User: A tryptophan sits on a helix of my target, a predicted nucleotidyltransferase from Clostridia. How does my nanobody meet that surface?

Target: MMMWNCWMKWSLDKRDTQIRFAFLHGSFIDELPCRDIDIGVYFDPQLALETMFDLTLELSVELTSLLHVPVDMHALNQAGNGFCYHVSRGILLVSRDDEETYDFIEKTWLVYLDFQPLARQILNDLL

Starting nanobody: QVQLVETGGGLVQPGGSLRLSCTASGFTGTILMSNWVRQAPGKGLEWLSSIFAHSGTKLYADSVKGRFTISRDNAKNTLYLQMNSLQPDDTAVYFCAKVARSYGGGPYEYWGQGTQVTVSS

Here is the predicted structure of the unmutated complex.
């Protein structure tokens, strides 16, 4: 886990002008070596969408090679609110600007909970 | 150890007011969201209000909007719920719940023990 975080951070840090923040999310397969890794990445909004998709493919290939497990990268910039909500409940891997990152988290959660009864969502997440 | 302690409950007449307090201690991570939830006798949990830690944005359930006010004092690590115009159907145990991100992990939910509010003639 710690070695994988170093490689993930290293790959993301090489793109510090393009990547604003990223989350590790999804389920681990509890039995090694069948672990999948899913990462949601928020890119600089000034990048073209096609550039964002190209970067997700590049990062997926790079990290899969480095970690020797499947890594699936997803851009958050155009993702649906439900996906962003569940991704943002994951582990925060990098954050270039905490103000931007927590603003994204709070806005995402606010919109998601407007579509779901907040009490039901809190109960489901706690129970 | 994370601890949330609610105080300020009690017996009040209809139309009265109470202020609930929730004092937090033992958090080693970042609080994301703080919540008030109640459970009336024989009923399930009902979410009442939330405050987001970063923006301070406040949310209210329709049932309490205009009567209840969530607030906080970060220096005292204390969350408040000002309850006005209380009616008998506000009788419940009131809980404080917080979502916090621990070091090295994802967000977790923490609950207090609850405080009883009784609105009765």

Advisor: That tryptophan, target W109, lies against binder F52 in CDR2 and V99 in CDR3, numbering each chain sequentially. CDR2 also hydrogen-bonds to target E106, while the binder's framework covers a hydrophobic helical patch. All structures and outcomes here are predictions, untested by experiment.

User: How is binding affected by L59->H?

Advisor: Negatively, in the prediction. This CDR2 leucine rests on target L110, and the more polar histidine may suit that hydrophobic neighbor less well. The mutant has no reliable pose to confirm this.

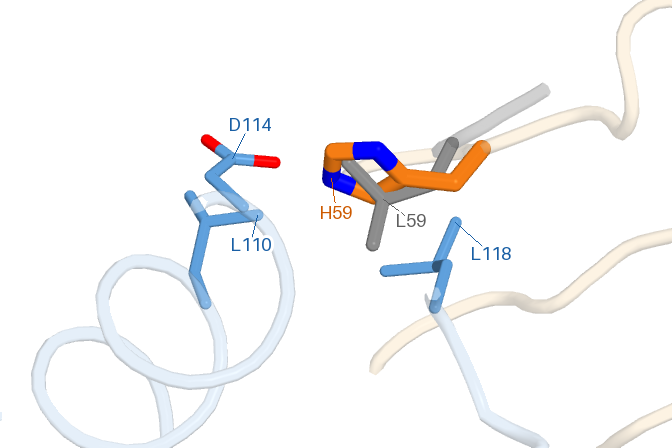
L59->H beside target L110, D114 and L118, with the old side chain gray, the new one orange and target residues blue. Here and below, any dashes link polar atoms that lie close in one sampled model; the discussion ignores those that don't recur across predictions.

User: Suppose L32->F and R101->E are present. Is it a poorer binder?

Advisor: Yes, it is predicted to be poorer. In the parent sequence, CDR1's L32 touches target Y102, and CDR3's R101 hydrogen-bonds to the backbone of target S88 and G90. Glutamate cannot donate those bonds, but the mutant's placement is uncertain and either replacement could be responsible.

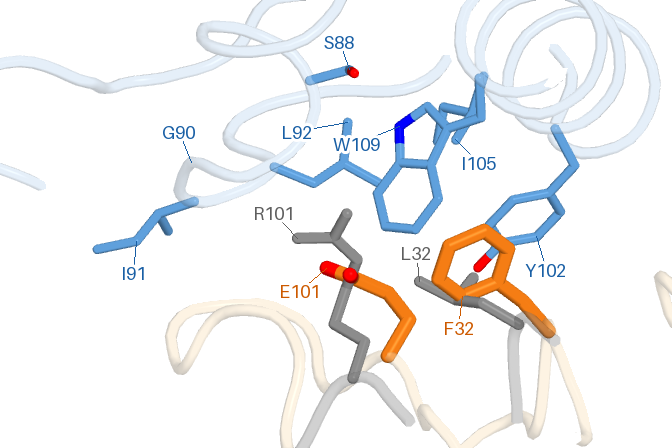
R101->E and L32->F with target S88, G90, Y102 and W109.

User: With M33->D, would the binder hold on more firmly?

Advisor: No, far less firmly, as modelled. M33 in CDR1 only grazes target L113, and no dependable pose emerges, so contacts hardly explain so large a loss. A charge may be costly in these hydrophobic surroundings.

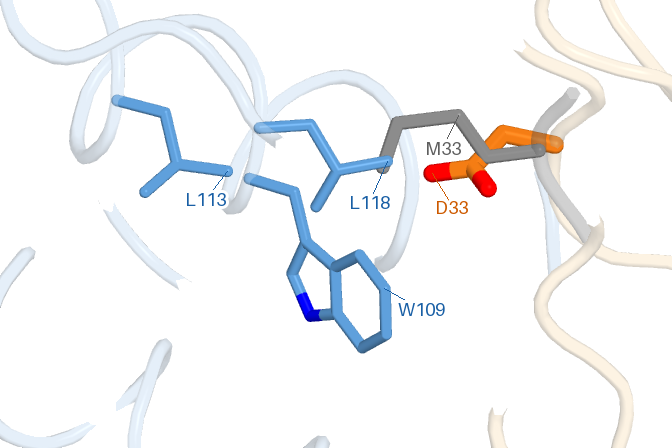
M33->D near target W109, L113 and L118.

User: Would T57->S with V99->I bind any differently from the parent sequence?

Advisor: Yes, more strongly by prediction, so this becomes the parent sequence. In CDR2, S57 meets target L110, where threonine has no steady contact. Binder position 99 trades target W109 for L126, and binder L32 shifts from target Y102 to E106. The fit may be closer, though neither replacement earns the credit alone.

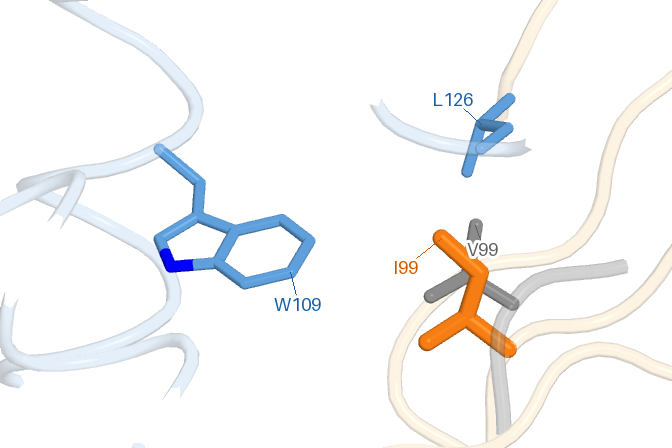
V99->I with target W109 and L126.

User: Are F52->N and H54->K likely to reinforce the interaction?

Advisor: No, they are expected to undermine it severely. Binder F52 lies across target E106, W109 and L110, while binder H54 meets target E99 and E106. The mutant cannot be placed reliably, but losing the broad aromatic surface is one plausible cause.

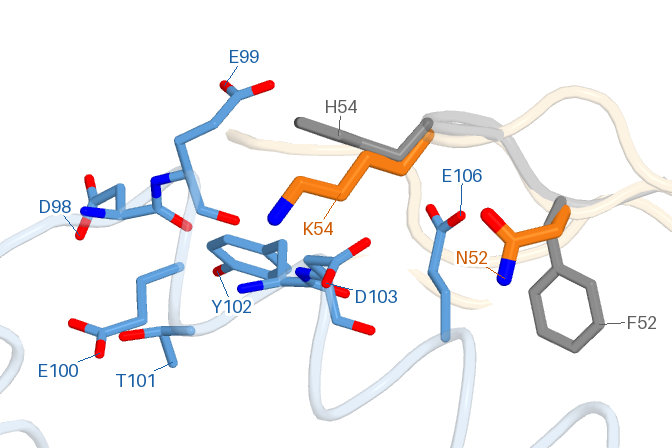
H54->K and F52->N, laid onto the earlier design's pose, with target E99, Y102 and E106.

User: I'm thinking about P107->I. Worth it?

Advisor: Probably, yes. A gain in binding is predicted, and the replacement is carried forward. This CDR3 position keeps its contact with target R89 and adds W109, suggesting that the branched side chain reaches hydrophobic surface that proline misses.

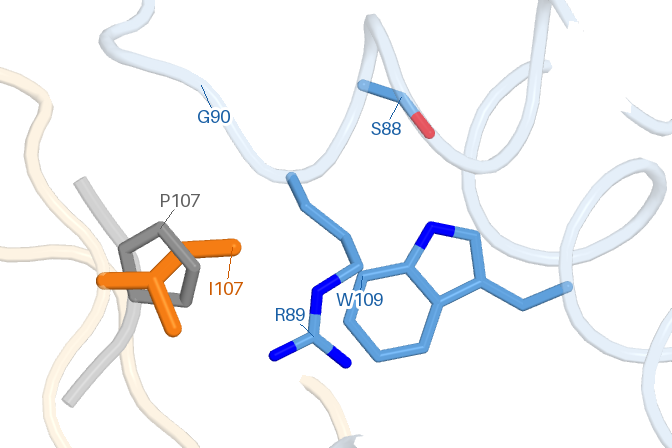
P107->I with target R89 and W109.

User: What do H54->G, I99->Y and R101->W do to binding?

Advisor: They lower it, according to the model. Binder G54 loses target E99, while binder Y99 keeps isoleucine's partners, target W109 and L126. Binder W101 spreads over target L92, D98, T101 and Y102 but lacks arginine's hydrogen bonds. The added packing apparently fails to cover the combined losses.

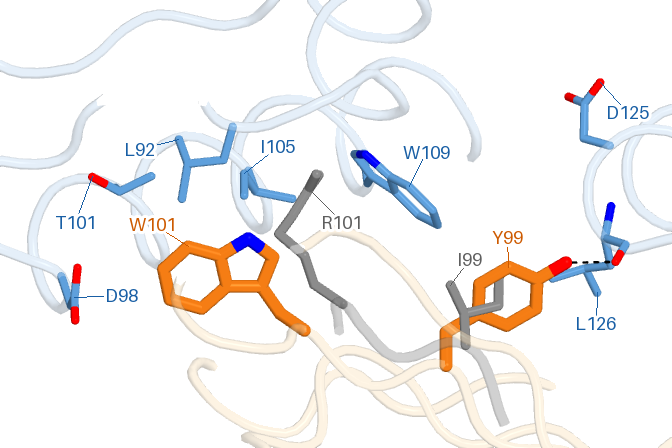
R101->W and I99->Y with target L92, D98, W109 and L126.

User: Suppose it carries F52->I, S55->R and R101->K. Does it bind more poorly?

Advisor: Yes, much more poorly in the prediction, with no trustworthy pose. The mutant gives up the ring against target W109, the serine hydroxyl bonded to target E106, and the arginine bonded to the target backbone. Their separate costs are unknown.

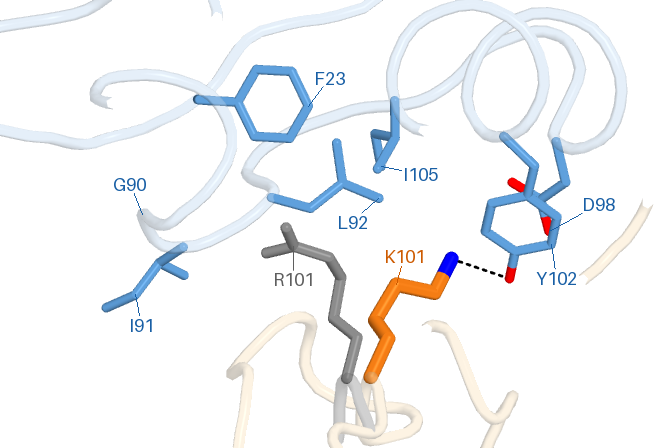
R101->K with target G90, L92 and Y102.

User: Would R101->F alone give a firmer hold?

Advisor: No, a looser one is predicted. Phenylalanine keeps target L92 and Y102 and adds I105, but loses the bonds to target S88 and G90. The backbone bond to target L92 also moves from binder G105 to G104. Arginine's hydrogen bonds seem to matter more than extra hydrophobic contact.

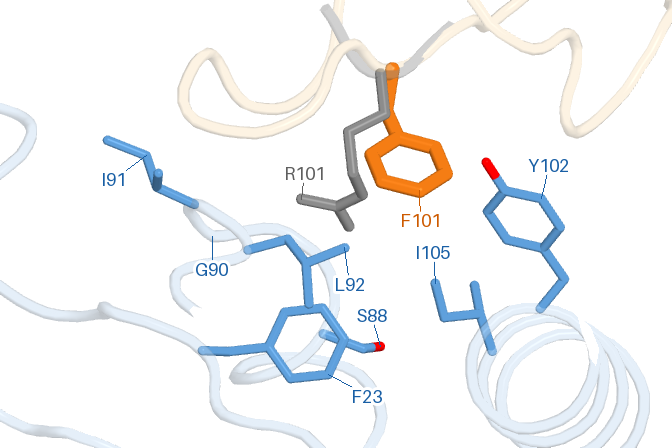
R101->F with target S88, G90, L92 and I105.

User: Would L59->H plus R101->L change binding?

Advisor: Yes, computed binding is far weaker, and the pose is unresolved. In the parent sequence, L59 touches target L110, L113 and D114. Histidine is already unfavorable there alone, and leucine at binder position 101 probably adds to the damage by removing hydrogen-bond donors.

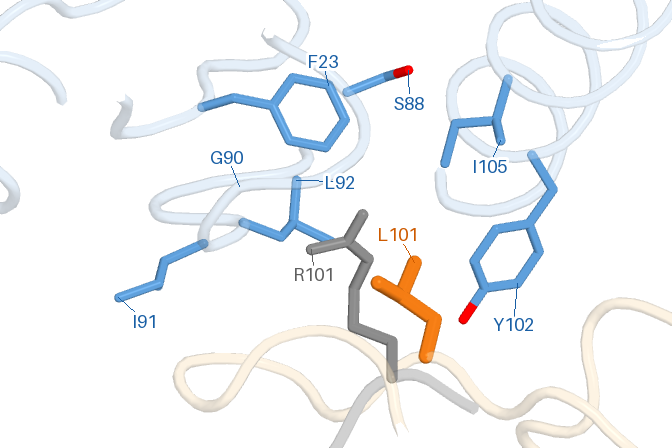
R101->L with target S88, G90 and L92.

User: Is the interaction likely to be reinforced by T30->I, H54->R and G106->R?

Advisor: Yes, reinforcement is predicted, and all three enter the parent sequence. CDR1's I30 still touches target Y102, and CDR3's R106 settles against target I91, which glycine only brushes. Binder R54 loses histidine's hydrogen bond to target E99 but stays against E99, Y102 and E106, where positive charge may suit the acidic surface. Any of the three could supply the gain.

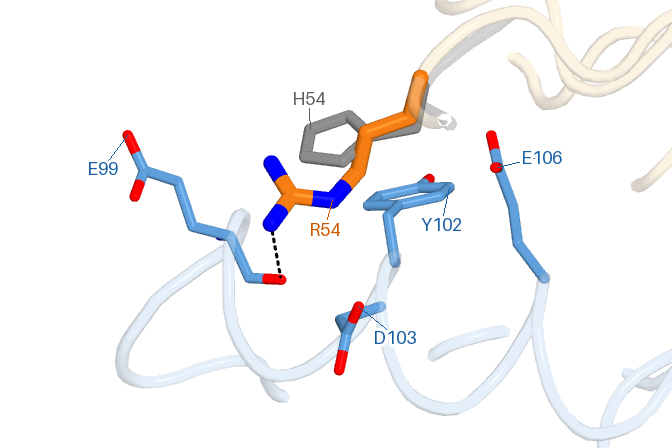
H54->R with target E99, Y102, D103 and E106.

User: Is E109->A in the binder worth making?

Advisor: Not for binding, as no real change is expected, and the parent sequence stays. This CDR3 glutamate now only skims target D125 and L126. Alanine rests on target L126, so the charge appears dispensable here.

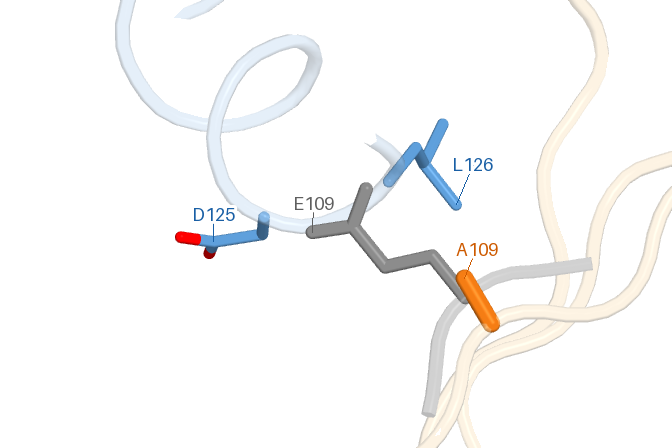
Binder E109->A with target D125 and L126.

User: How is binding affected by L32->G and R54->H?

Advisor: Very negatively, by prediction. Binder L32 fits against target I105, E106 and W109, whereas glycine scarcely reaches E106. Binder H54 retains arginine's partners, so lost leucine packing is the likelier cause, though it is not isolated.

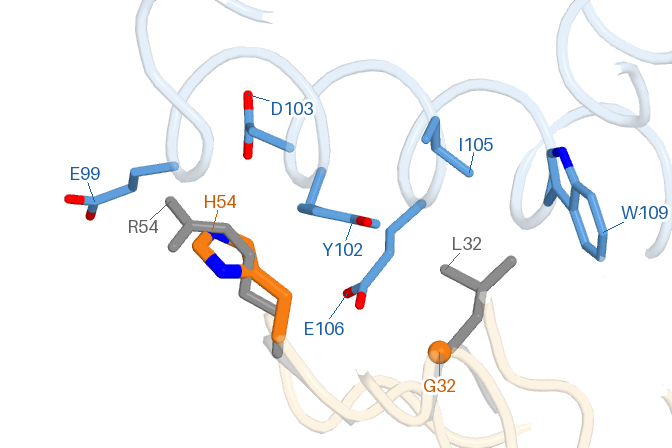
R54->H and L32->G with target E99, I105, E106 and W109.

User: Suppose I30->W, R101->H and G104->M are present. A poorer binder?

Advisor: Yes, poorer as modelled. Binder W30 adds target D98, and CDR3's M104 makes only glancing contacts. Binder H101 hydrogen-bonds to target Y102 instead of S88 and G90, possibly a poor exchange, although the other replacements may contribute.

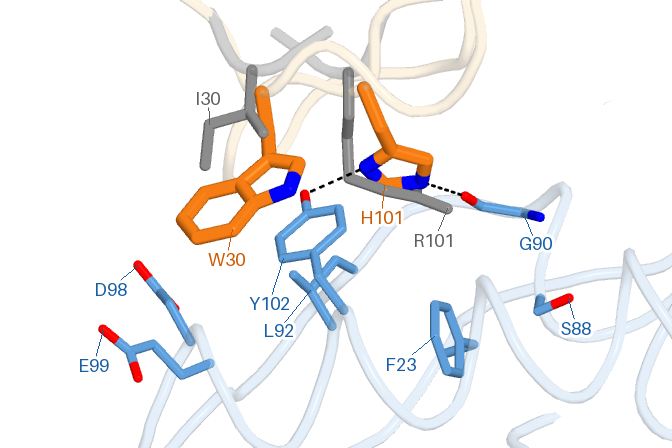
R101->H and I30->W with target S88, G90, D98 and Y102.

User: With L59->E and I99->Y, would it grip more firmly?

Advisor: No, less firmly, the model suggests. Binder Y99 keeps target W109, but binder E59 leaves target L110 and D114 for F115, and binder W47 loses target I122. Repulsion from target D114 may be shifting this side of the interface.

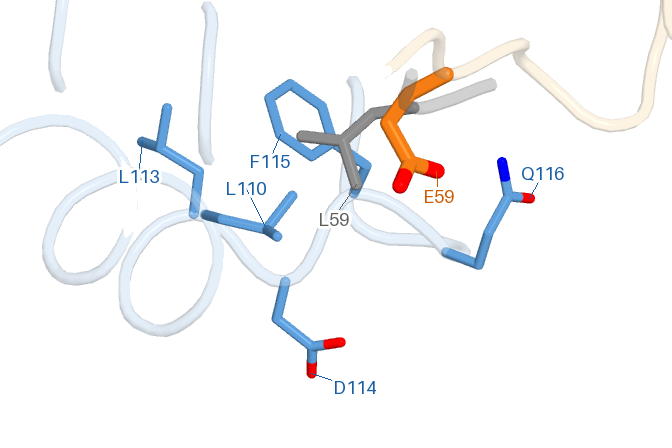
L59->E with target L110, D114 and F115.

User: Would R54->H, G105->D and I107->P bind differently from the parent sequence?

Advisor: Yes, more weakly in the prediction. Binder H54 still meets target E99 and E106, but CDR3's D105 loses glycine's backbone bond to target L92, and binder P107 loses target W109. That loss agrees with isoleucine's earlier advantage over proline.

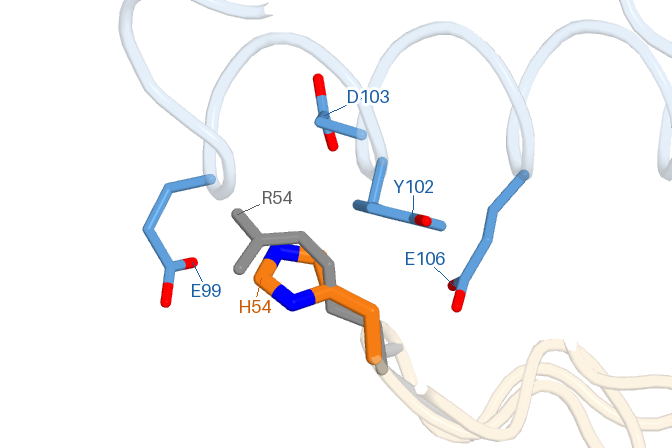
R54->H with target E99, D103 and E106.

User: Are I30->M and G105->L likely to strengthen the interaction?

Advisor: No, they are predicted to undermine it. Binder M30 keeps target Y102, and binder L105 keeps the backbone bond to target L92. In the framework, W111 gains target L127 and W47 loses target A119. These contacts do not clearly explain the decline.

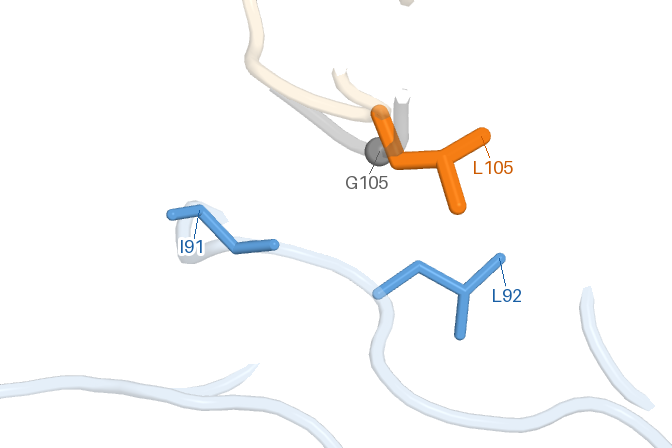
G105->L with target I91 and L92.

User: Which design comes out best, and what does this target want?

Advisor: The best carries T30->I, H54->R, T57->S, V99->I, G106->R and P107->I. It is predicted to bind far better than the start, with moderate confidence in its interface.

Final nanobody: QVQLVETGGGLVQPGGSLRLSCTASGFTGIILMSNWVRQAPGKGLEWLSSIFARSGSKLYADSVKGRFTISRDNAKNTLYLQMNSLQPDDTAVYFCAKIARSYGGRIYEYWGQGTQVTVSS

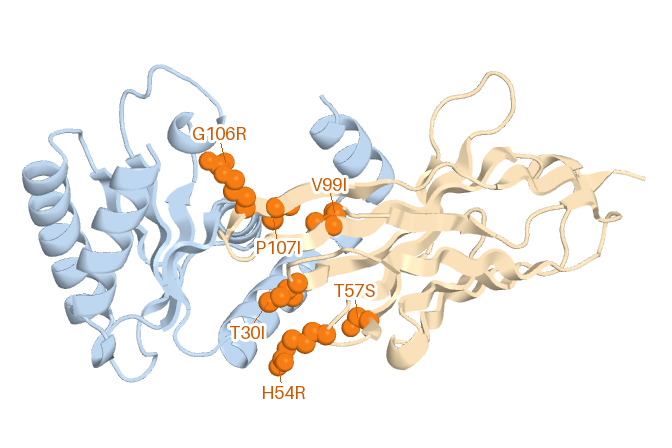
The whole final complex, target pale blue and binder pale orange, with side chains that differ from the start as orange spheres.

The predictions favor hydrophobic side chains around target W109, supplied by binder L32, M33, F52, I99 and I107, with the clearest gain from I107. Binder L59 and S57 cover target L110, while framework L45, W47 and W111 cover the target's helical patch from L118 to L126.

They also favor specific polar partners: binder R101 donating hydrogen bonds to the backbone of target S88 and G90, and binder S55 bonding to target E106, with binder R54 beside the acidic patch. Binder G105 pairs with the backbone of target L92, and binder R106 lies along target I91.

They disfavor aspartate at binder position 33, histidine at 59, and trading R101 for a hydrophobic side chain. On evidence from combined replacements only, also avoid shrinking binder L32 or F52, enlarging G105, or placing an acid at 59.